Nanobody design against a TlpA family protein disulfide reductase

The target is a TlpA family protein disulfide reductase from a Chitinophagaceae bacterium.

Target sequence: MGNPVSLADFKGKYVLLDFWASWCVPCRAENPNIVKAFRTYKDKGFTVLGVALERPDDKQLWMDAIHKDQLTWTQVSDFKFWNNDVAKLYGIAAVPQNFLIDPNGKIIEKNIKGEELEKMLTELFVN

Starting nanobody sequence: EVQLVESGGGLVQPGGSLRLSCAASGSISITYNMAWYRQAPGKGRELVAGIDSNWVILYADSVKGRFTISRDNAKNTLYLQMNSLRPEDTAVYYCAFTILETLDTDHDQYWGQGTLVTVSS

Modelled complex:
């Protein structure tokens, strides 16, 4: 995908902004939890934006990881590894990291995963 | 400067075992993610197994139950125990150490030169 993507494209939804990489072992271990959250809440105003910190030579590994881990939400990379422009904008110096962003674009949680992610989404989408 | 030196490759019969090692020379951060990749003839490089500094482990489906990854942080060495080898495991195996956290460093990823594993009768 060569098209630019911005958070303005997701106004009106809760967005998990997920910084990861195909080479990042703990990122890959968390992916099933994010898949479960996405499948459960995607029709209730929740989505994920994956920002991958890949090298230019990693394009095939990145696409293979997306396929294998079933990451069926919007995925972007500028192939600048740790110099990724989105990662710089959000001050990312480690992976995995994420932000939960409300429908107005406000960051309301950081670095939520596993059971904490499920609990938070249940609270947001019950009733 | 850090260099990764792989060893343990070779020719083995189907059903056999090999143990690969990847030793790092020089000073290295403990926050490295360590992984084995392989590249079979005519194919792209694929992830085989990975392990991080908290012992989170990932295996490719094709090797689960047969391969075991481990690391020794005191020796900066990554291991891959390969049991029940099959002809389709024939490949050049590469180790890679990749930082999970960068704080103003020029040294963010290292690759070995590769070690050949041939599984053939």

All structures and outcomes here are computational predictions, with nothing measured in a laboratory.

1. The starting nanobody, the initial reference, receives Asn33→Phe in CDR1 and Leu58→Glu in CDR2. The modelled interface deteriorates sharply. Asn33 hydrogen-bonds to the backbone of target Trp23 and Val25, while Leu58 rests against target Arg28. Phenylalanine cannot make those side-chain bonds, a plausible cause, but the variant cannot be placed reliably enough to check.

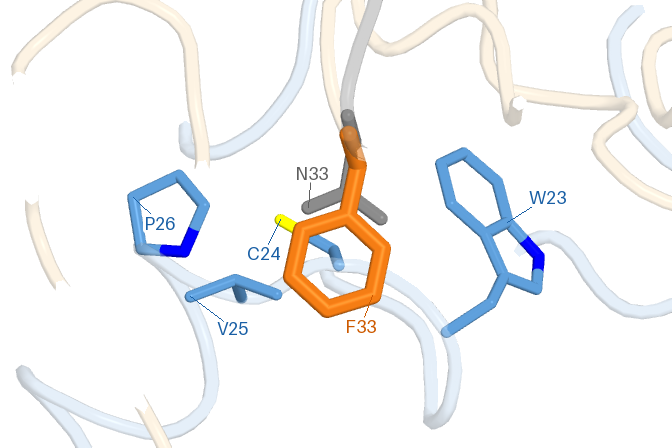
Asn33→Phe overlaid on the reference pose near target Trp23 and Val25, with the old side chain gray, the new one orange and target residues blue. The close-ups each come from a single predicted structure, whose polar contacts are dashed; the discussion ignores those that don't recur across predictions.

2. With Asp52→Tyr in CDR2 and Thr98→Phe in CDR3, the variant scores far below the reference. The original residues touch target Pro26 and the Trp23–Phe81 pair, respectively. Large rings may crowd these sites, although no dependable complex emerges to show it.

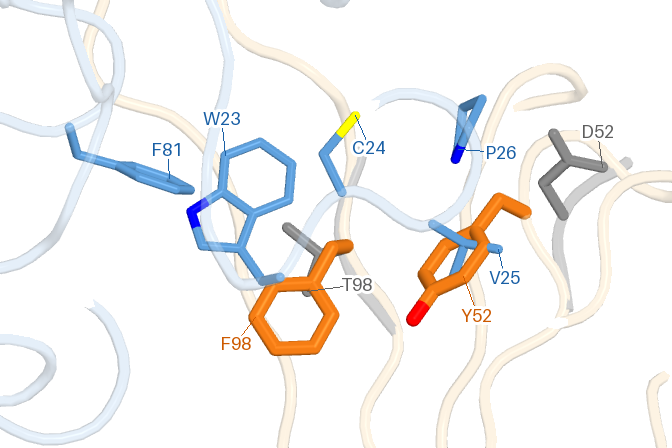
Asp52→Tyr and Thr98→Phe overlaid on the reference pose beside target Trp23, Pro26 and Phe81.

3. Thr98→Gly and Asp108→Gln, both in CDR3, make the modelled interaction much weaker. Glycine removes the side chain that meets target Trp23 and Phe81, and glutamine lacks the charge for Asp108's salt bridge to target Arg55. Either loss could matter, and the variant's position on the target is uncertain.

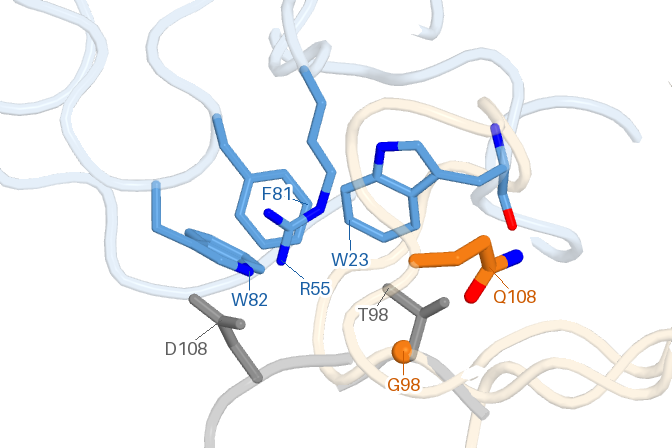
Thr98→Gly and Asp108→Gln on the reference pose, with target Trp23, Arg55 and Phe81.

4. Asn33→Gln is paired with Glu101→Arg in CDR3. The modelled interface improves, and this variant becomes the reference. Gln33 retains an amide and still hydrogen-bonds to the backbone of target Trp23 and Val25. Arg101 touches target Ala94, as glutamate does. Longer reach or reversed charge may help, but these unchanged contacts do not explain the gain.

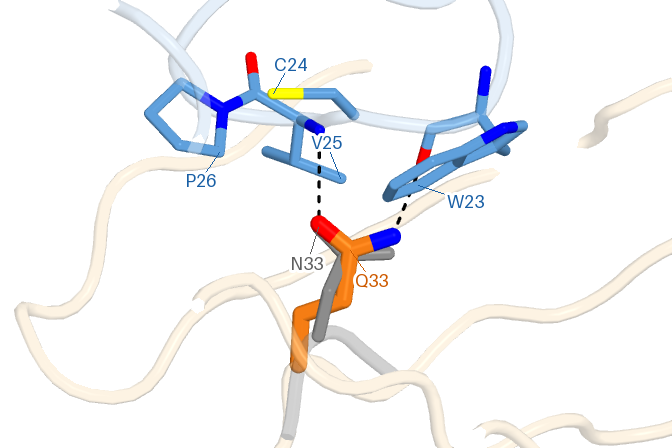
Asn33→Gln beside target Trp23, Cys24, Val25 and Pro26.

5. Carrying Thr98→His and Asp108→Tyr, the variant scores above the reference and replaces it. Position 98 stays against target Trp23 and position 108 against target Phe81 and Trp82, while binder Gln33 gains contact with target Cys24. The Asp108 salt bridge is already absent in variant 4, so tyrosine may offer a better match to its aromatic neighbours at little cost. Its contribution cannot be separated from that of His98.

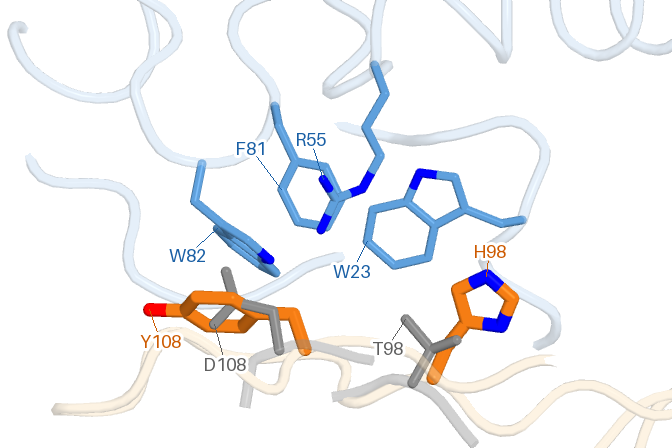
Thr98→His and Asp108→Tyr among target Trp23, Arg55, Phe81 and Trp82.

6. After His98→Ile and Arg101→Tyr, the modelled interaction gets far weaker. The new residues still meet target Trp23 and Ala94, respectively, but the nanobody shifts. Binder Tyr37, in the framework, loses target Leu61, and binder Asp52 and Leu100 lose target Pro26 and Trp23. The cost appears to lie in the overall seating.

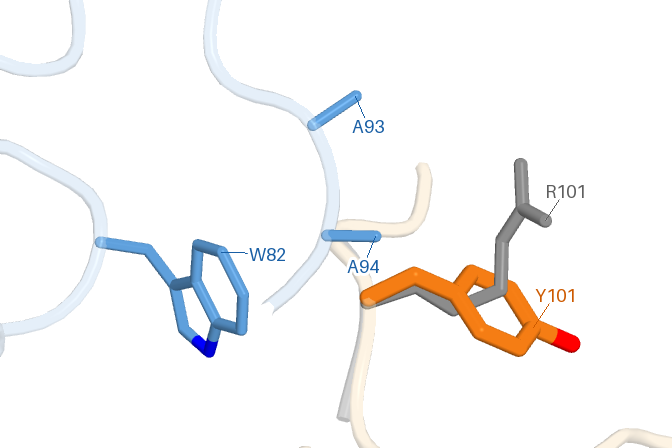
Arg101→Tyr near target Trp82, Ala93 and Ala94.

7. Asp52→Tyr comes with Thr102→Asn in CDR3, and the modelled interface deteriorates severely. In the reference, Asp52 touches target Pro26, while Thr102 lies against target Trp82 and pairs its backbone with that of target Ala93. The new contacts cannot be trusted. Tyr52 is shared with variant 2, which makes it a suspect without isolating it.

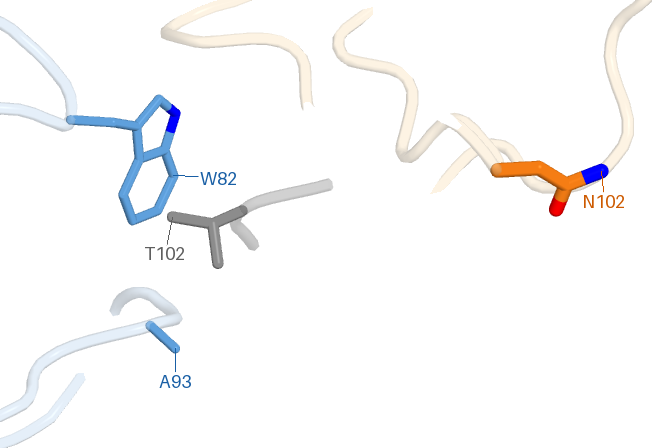
Thr102→Asn superimposed on the reference pose beside target Trp82 and Ala93.

8. Arg101→Leu with Tyr108→Phe scores far below the reference. The mutations remove a charge beside target Ala94 and a hydroxyl from the ring that meets target Phe81 and Trp82. Polarity may matter at either site, but the prediction settles on no reliable arrangement.

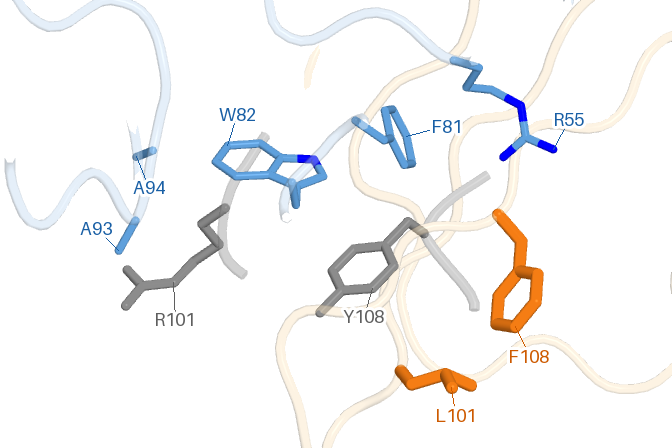
Arg101→Leu and Tyr108→Phe with target Phe81, Trp82 and Ala94.

9. CDR3 takes Ile99→Leu and Thr102→Arg. The modelled interaction gets stronger, making this the new reference. Arg102 keeps threonine's contacts with target Trp82 and Ala93, including the backbone pairing, and adds hydrogen bonds to the target's Trp82 backbone and Asn83. Position 99 only grazes target Trp23 and Trp82 before and after. Arginine's long reach and hydrogen-bond donors offer a visible explanation, though Leu99 may contribute by shaping the loop.

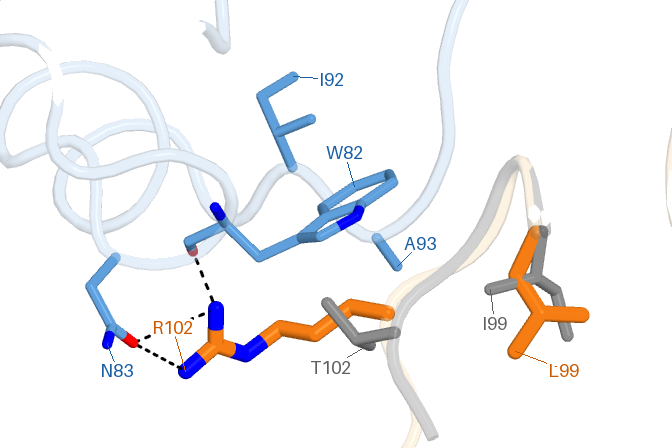
Ile99→Leu and Thr102→Arg with target Trp82, Asn83 and Ala93.

10. With Leu99→Ala and Tyr108→Ala, the modelled interface deteriorates greatly. Binder Ala108 has no lasting contact to replace the ring's packing against target Phe81 and Trp82. Ala99 now meets the target's Ile108, outside the usual site, and binder Val56 and Leu100 lose target Pro26 and Val95. Trimming these side chains seems to unseat the nanobody.

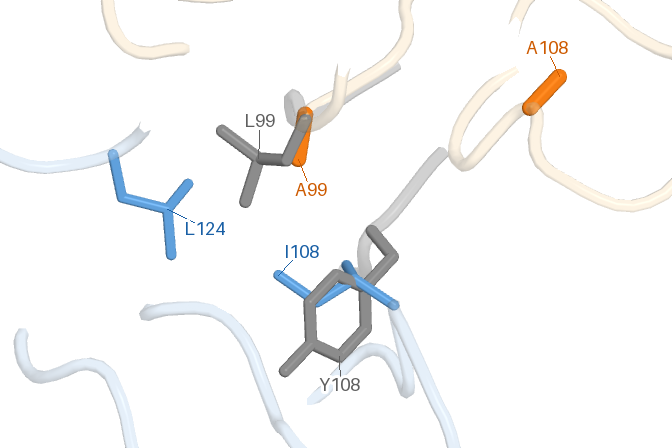
Leu99→Ala and Tyr108→Ala near target Ile108 and Leu124, with the reference binder overlaid on the new pose.

11. Val56→Lys in CDR2 and Leu100→His in CDR3 leave the modelled interaction much weaker. Lys56 gives up valine's contact with target Pro26. His100 keeps target Pro26 and the backbone pairing with target Val95, even adding a hydrogen bond there, but loses leucine's packing against target Trp23, Cys24 and Val95. Binder Leu47 and Leu58 pick up target Arg28 and Ala29, apparently too little to offset the lost nonpolar fit.

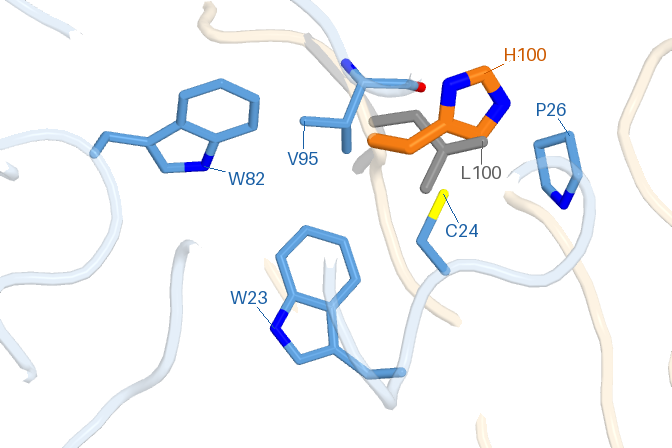
Leu100→His among target Trp23, Cys24, Pro26 and Val95.

12. The CDR2 pair Asp52→Leu and Leu58→Thr scores far below the reference. The original side chains lie against target Pro26 and Arg28, and their replacements cannot be located with confidence. Leucine might seem a natural partner for proline, so the loss of aspartate's charge or the shorter side chain at 58 may be the problem.

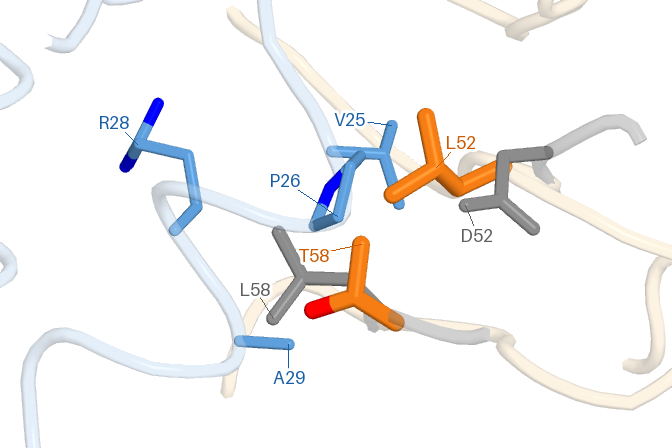
Asp52→Leu and Leu58→Thr on the reference pose beside target Pro26, Arg28 and Ala29.

13. Leu100→Phe joins Arg102→Trp, and the modelled interface deteriorates sharply. Leu100 normally fits among target Trp23, Cys24, Pro26 and Val95, while Arg102 hydrogen-bonds to target Trp82 and Asn83. Rigid rings may fit poorly in this stretch, though there is no trustworthy complex to inspect.

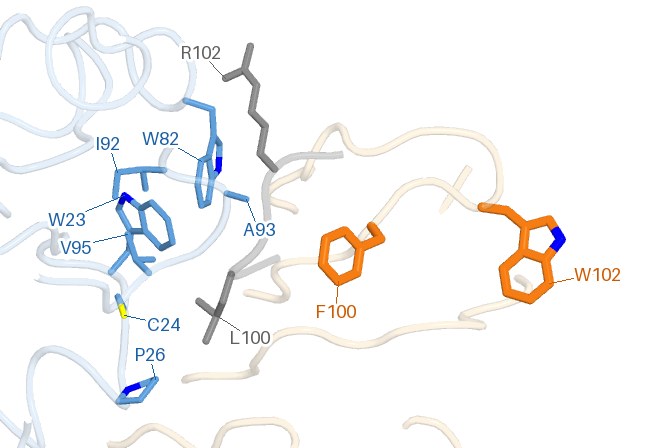
Leu100→Phe and Arg102→Trp overlaid on the reference pose with target Trp23, Pro26, Trp82 and Val95.

14. Leu58→Val and Arg102→Pro leave the modelled interaction about the same, and the reference stays. Pro102 still touches target Trp82 but loses arginine's hydrogen bonds, and binder Leu100 loses its packing against target Val95. Meanwhile, Val58 reaches target Ala29 as well as Arg28, framework Arg45 gains a backbone hydrogen bond to target Gln60 and contact with Leu61, and framework Leu47 meets target Arg28. These gains may balance the losses.

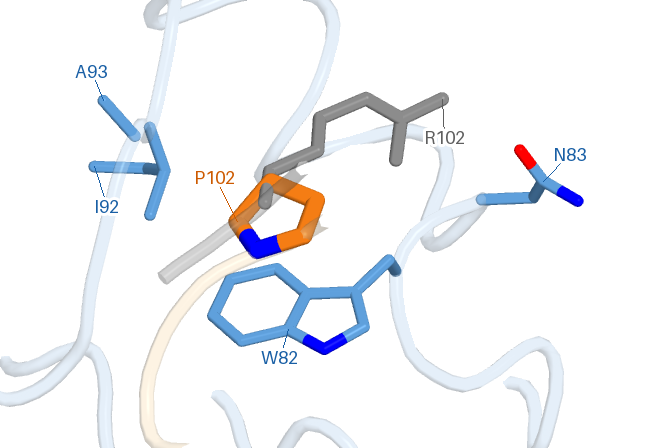
Arg102→Pro beside target Trp82, Asn83 and Ala93.

15. A variant with Val56→Ile and Leu99→Ile scores far below the reference. Ile56 still touches target Pro26, but Ile99 lacks even leucine's light contact, and the nanobody moves. Binder His98 and His107 gain target Phe81 and Trp82, while Gln33 loses its bond to target Trp23 and Leu100 leaves target Trp23 and Cys24. Earlier references tolerate Ile99, so the cause may be Ile56 or the combination.

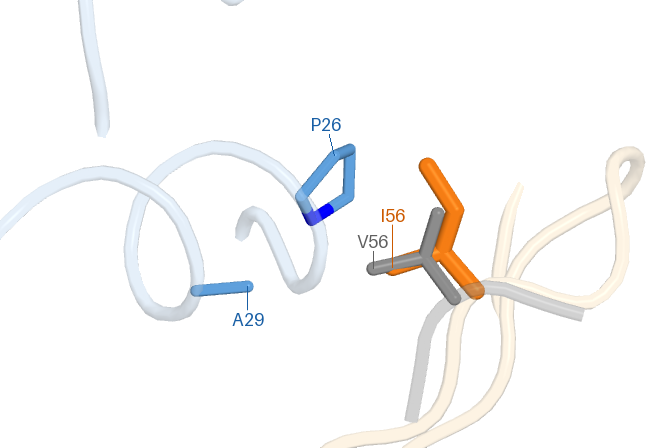
Val56→Ile near target Pro26 and Ala29.

16. With Arg101→Met and Arg102→Tyr, the modelled interaction gets far weaker. Neither new residue holds a consistent contact, so their links to target Trp82, Asn83, Ala93 and Ala94 disappear. Binder Leu100 also loses its packing against target Val95, suggesting that this part of CDR3 comes away from its site.

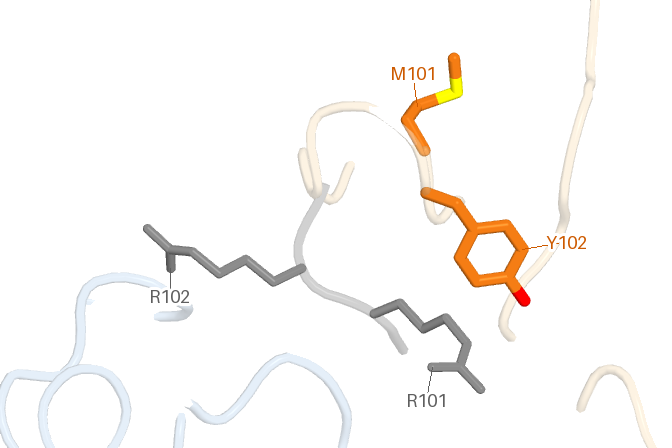
Arg101→Met and Arg102→Tyr, with the reference binder superimposed on the new pose.

17. Leu99→Val accompanies Tyr108→Phe. The modelled interface deteriorates severely. The nanobody shifts, and neither new residue stays in touch with the target. Binder Leu100 loses target Trp23, Cys24 and Pro26, although binder Gln33, His98 and His107 gain target Trp23, Phe81 and Trp82, respectively. Together with variant 8, this hints that the Tyr108 hydroxyl matters, but no hydrogen bond from it is seen and neither variant changes it alone.

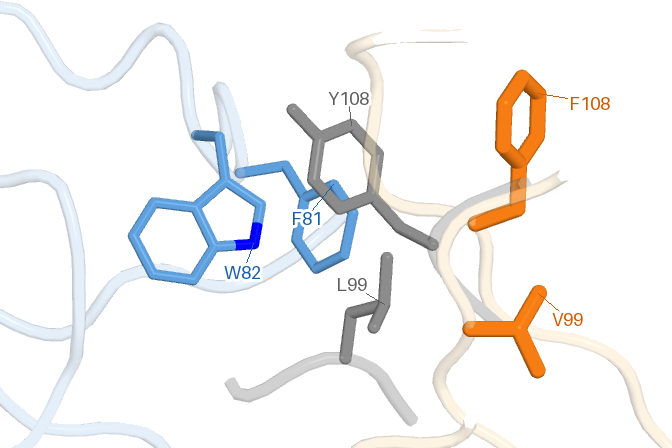
Leu99→Val and Tyr108→Phe with target Phe81 and Trp82.

18. Gly50→Tyr in CDR2, combined with Arg101→Gln, scores far below the reference. Gly50 just brushes target Val25 and may leave no room for a ring, while glutamine removes the charge beside target Ala94. The variant's placement is too uncertain to distinguish these explanations.

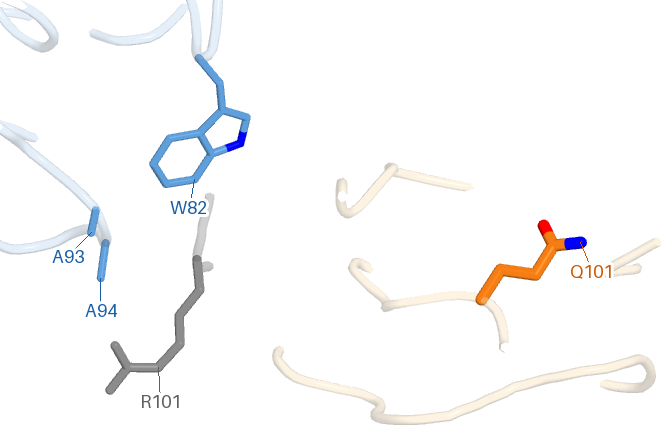
Arg101→Gln overlaid on the reference pose near target Trp82, Ala93 and Ala94.

The best design is variant 9, which carries Asn33→Gln, Thr98→His, Ile99→Leu, Glu101→Arg, Thr102→Arg and Asp108→Tyr. It scores far above the starting nanobody, and its interface is predicted with confidence.

Final sequence: EVQLVESGGGLVQPGGSLRLSCAASGSISITYQMAWYRQAPGKGRELVAGIDSNWVILYADSVKGRFTISRDNAKNTLYLQMNSLRPEDTAVYYCAFHLLRRLDTDHYQYWGQGTLVTVSS

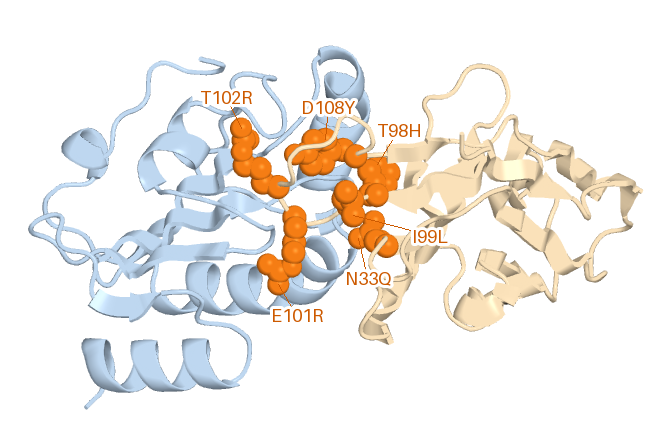
The whole final complex, with the target pale blue, the binder pale orange and side chains that differ from the start as orange spheres.

The predictions favor a binder that covers the target's Trp23–Pro26 segment, its Phe81–Trp82 pair and its Ala93–Val95 backbone together. Because every variant changes two residues, preferences at single positions remain inferences. At the centre, they favor leucine at binder position 100 for nonpolar packing, an amide at 33 for hydrogen bonds to the target backbone, and backbone pairing from 100 and 102. His98 and Tyr108 suit the target's aromatic residues, with leucine at 99. Arginine is favored at 101 and 102, although proline at 102 is tolerated alongside Val58.

Around this core, the predictions favor keeping binder Asp52 and Val56 against target Pro26, and an aliphatic residue at 58 against target Arg28. Binder Tyr37 touches target Leu61, binder Gln109 hydrogen-bonds to target Arg55, and binder Glu46 forms a salt bridge with target Lys68 while lying near the like-charged Asp64. None of these last three positions is tested.

The predictions disfavor variants with large aromatic residues at 33, 50, 52, 100 or 102, uncharged replacements for Arg101, or phenylalanine or alanine in place of Tyr108. Even conservative mutations can move the whole nanobody, so the designs they favor preserve the seating of Gln33 and Leu100 as well as the contacts at the mutated site.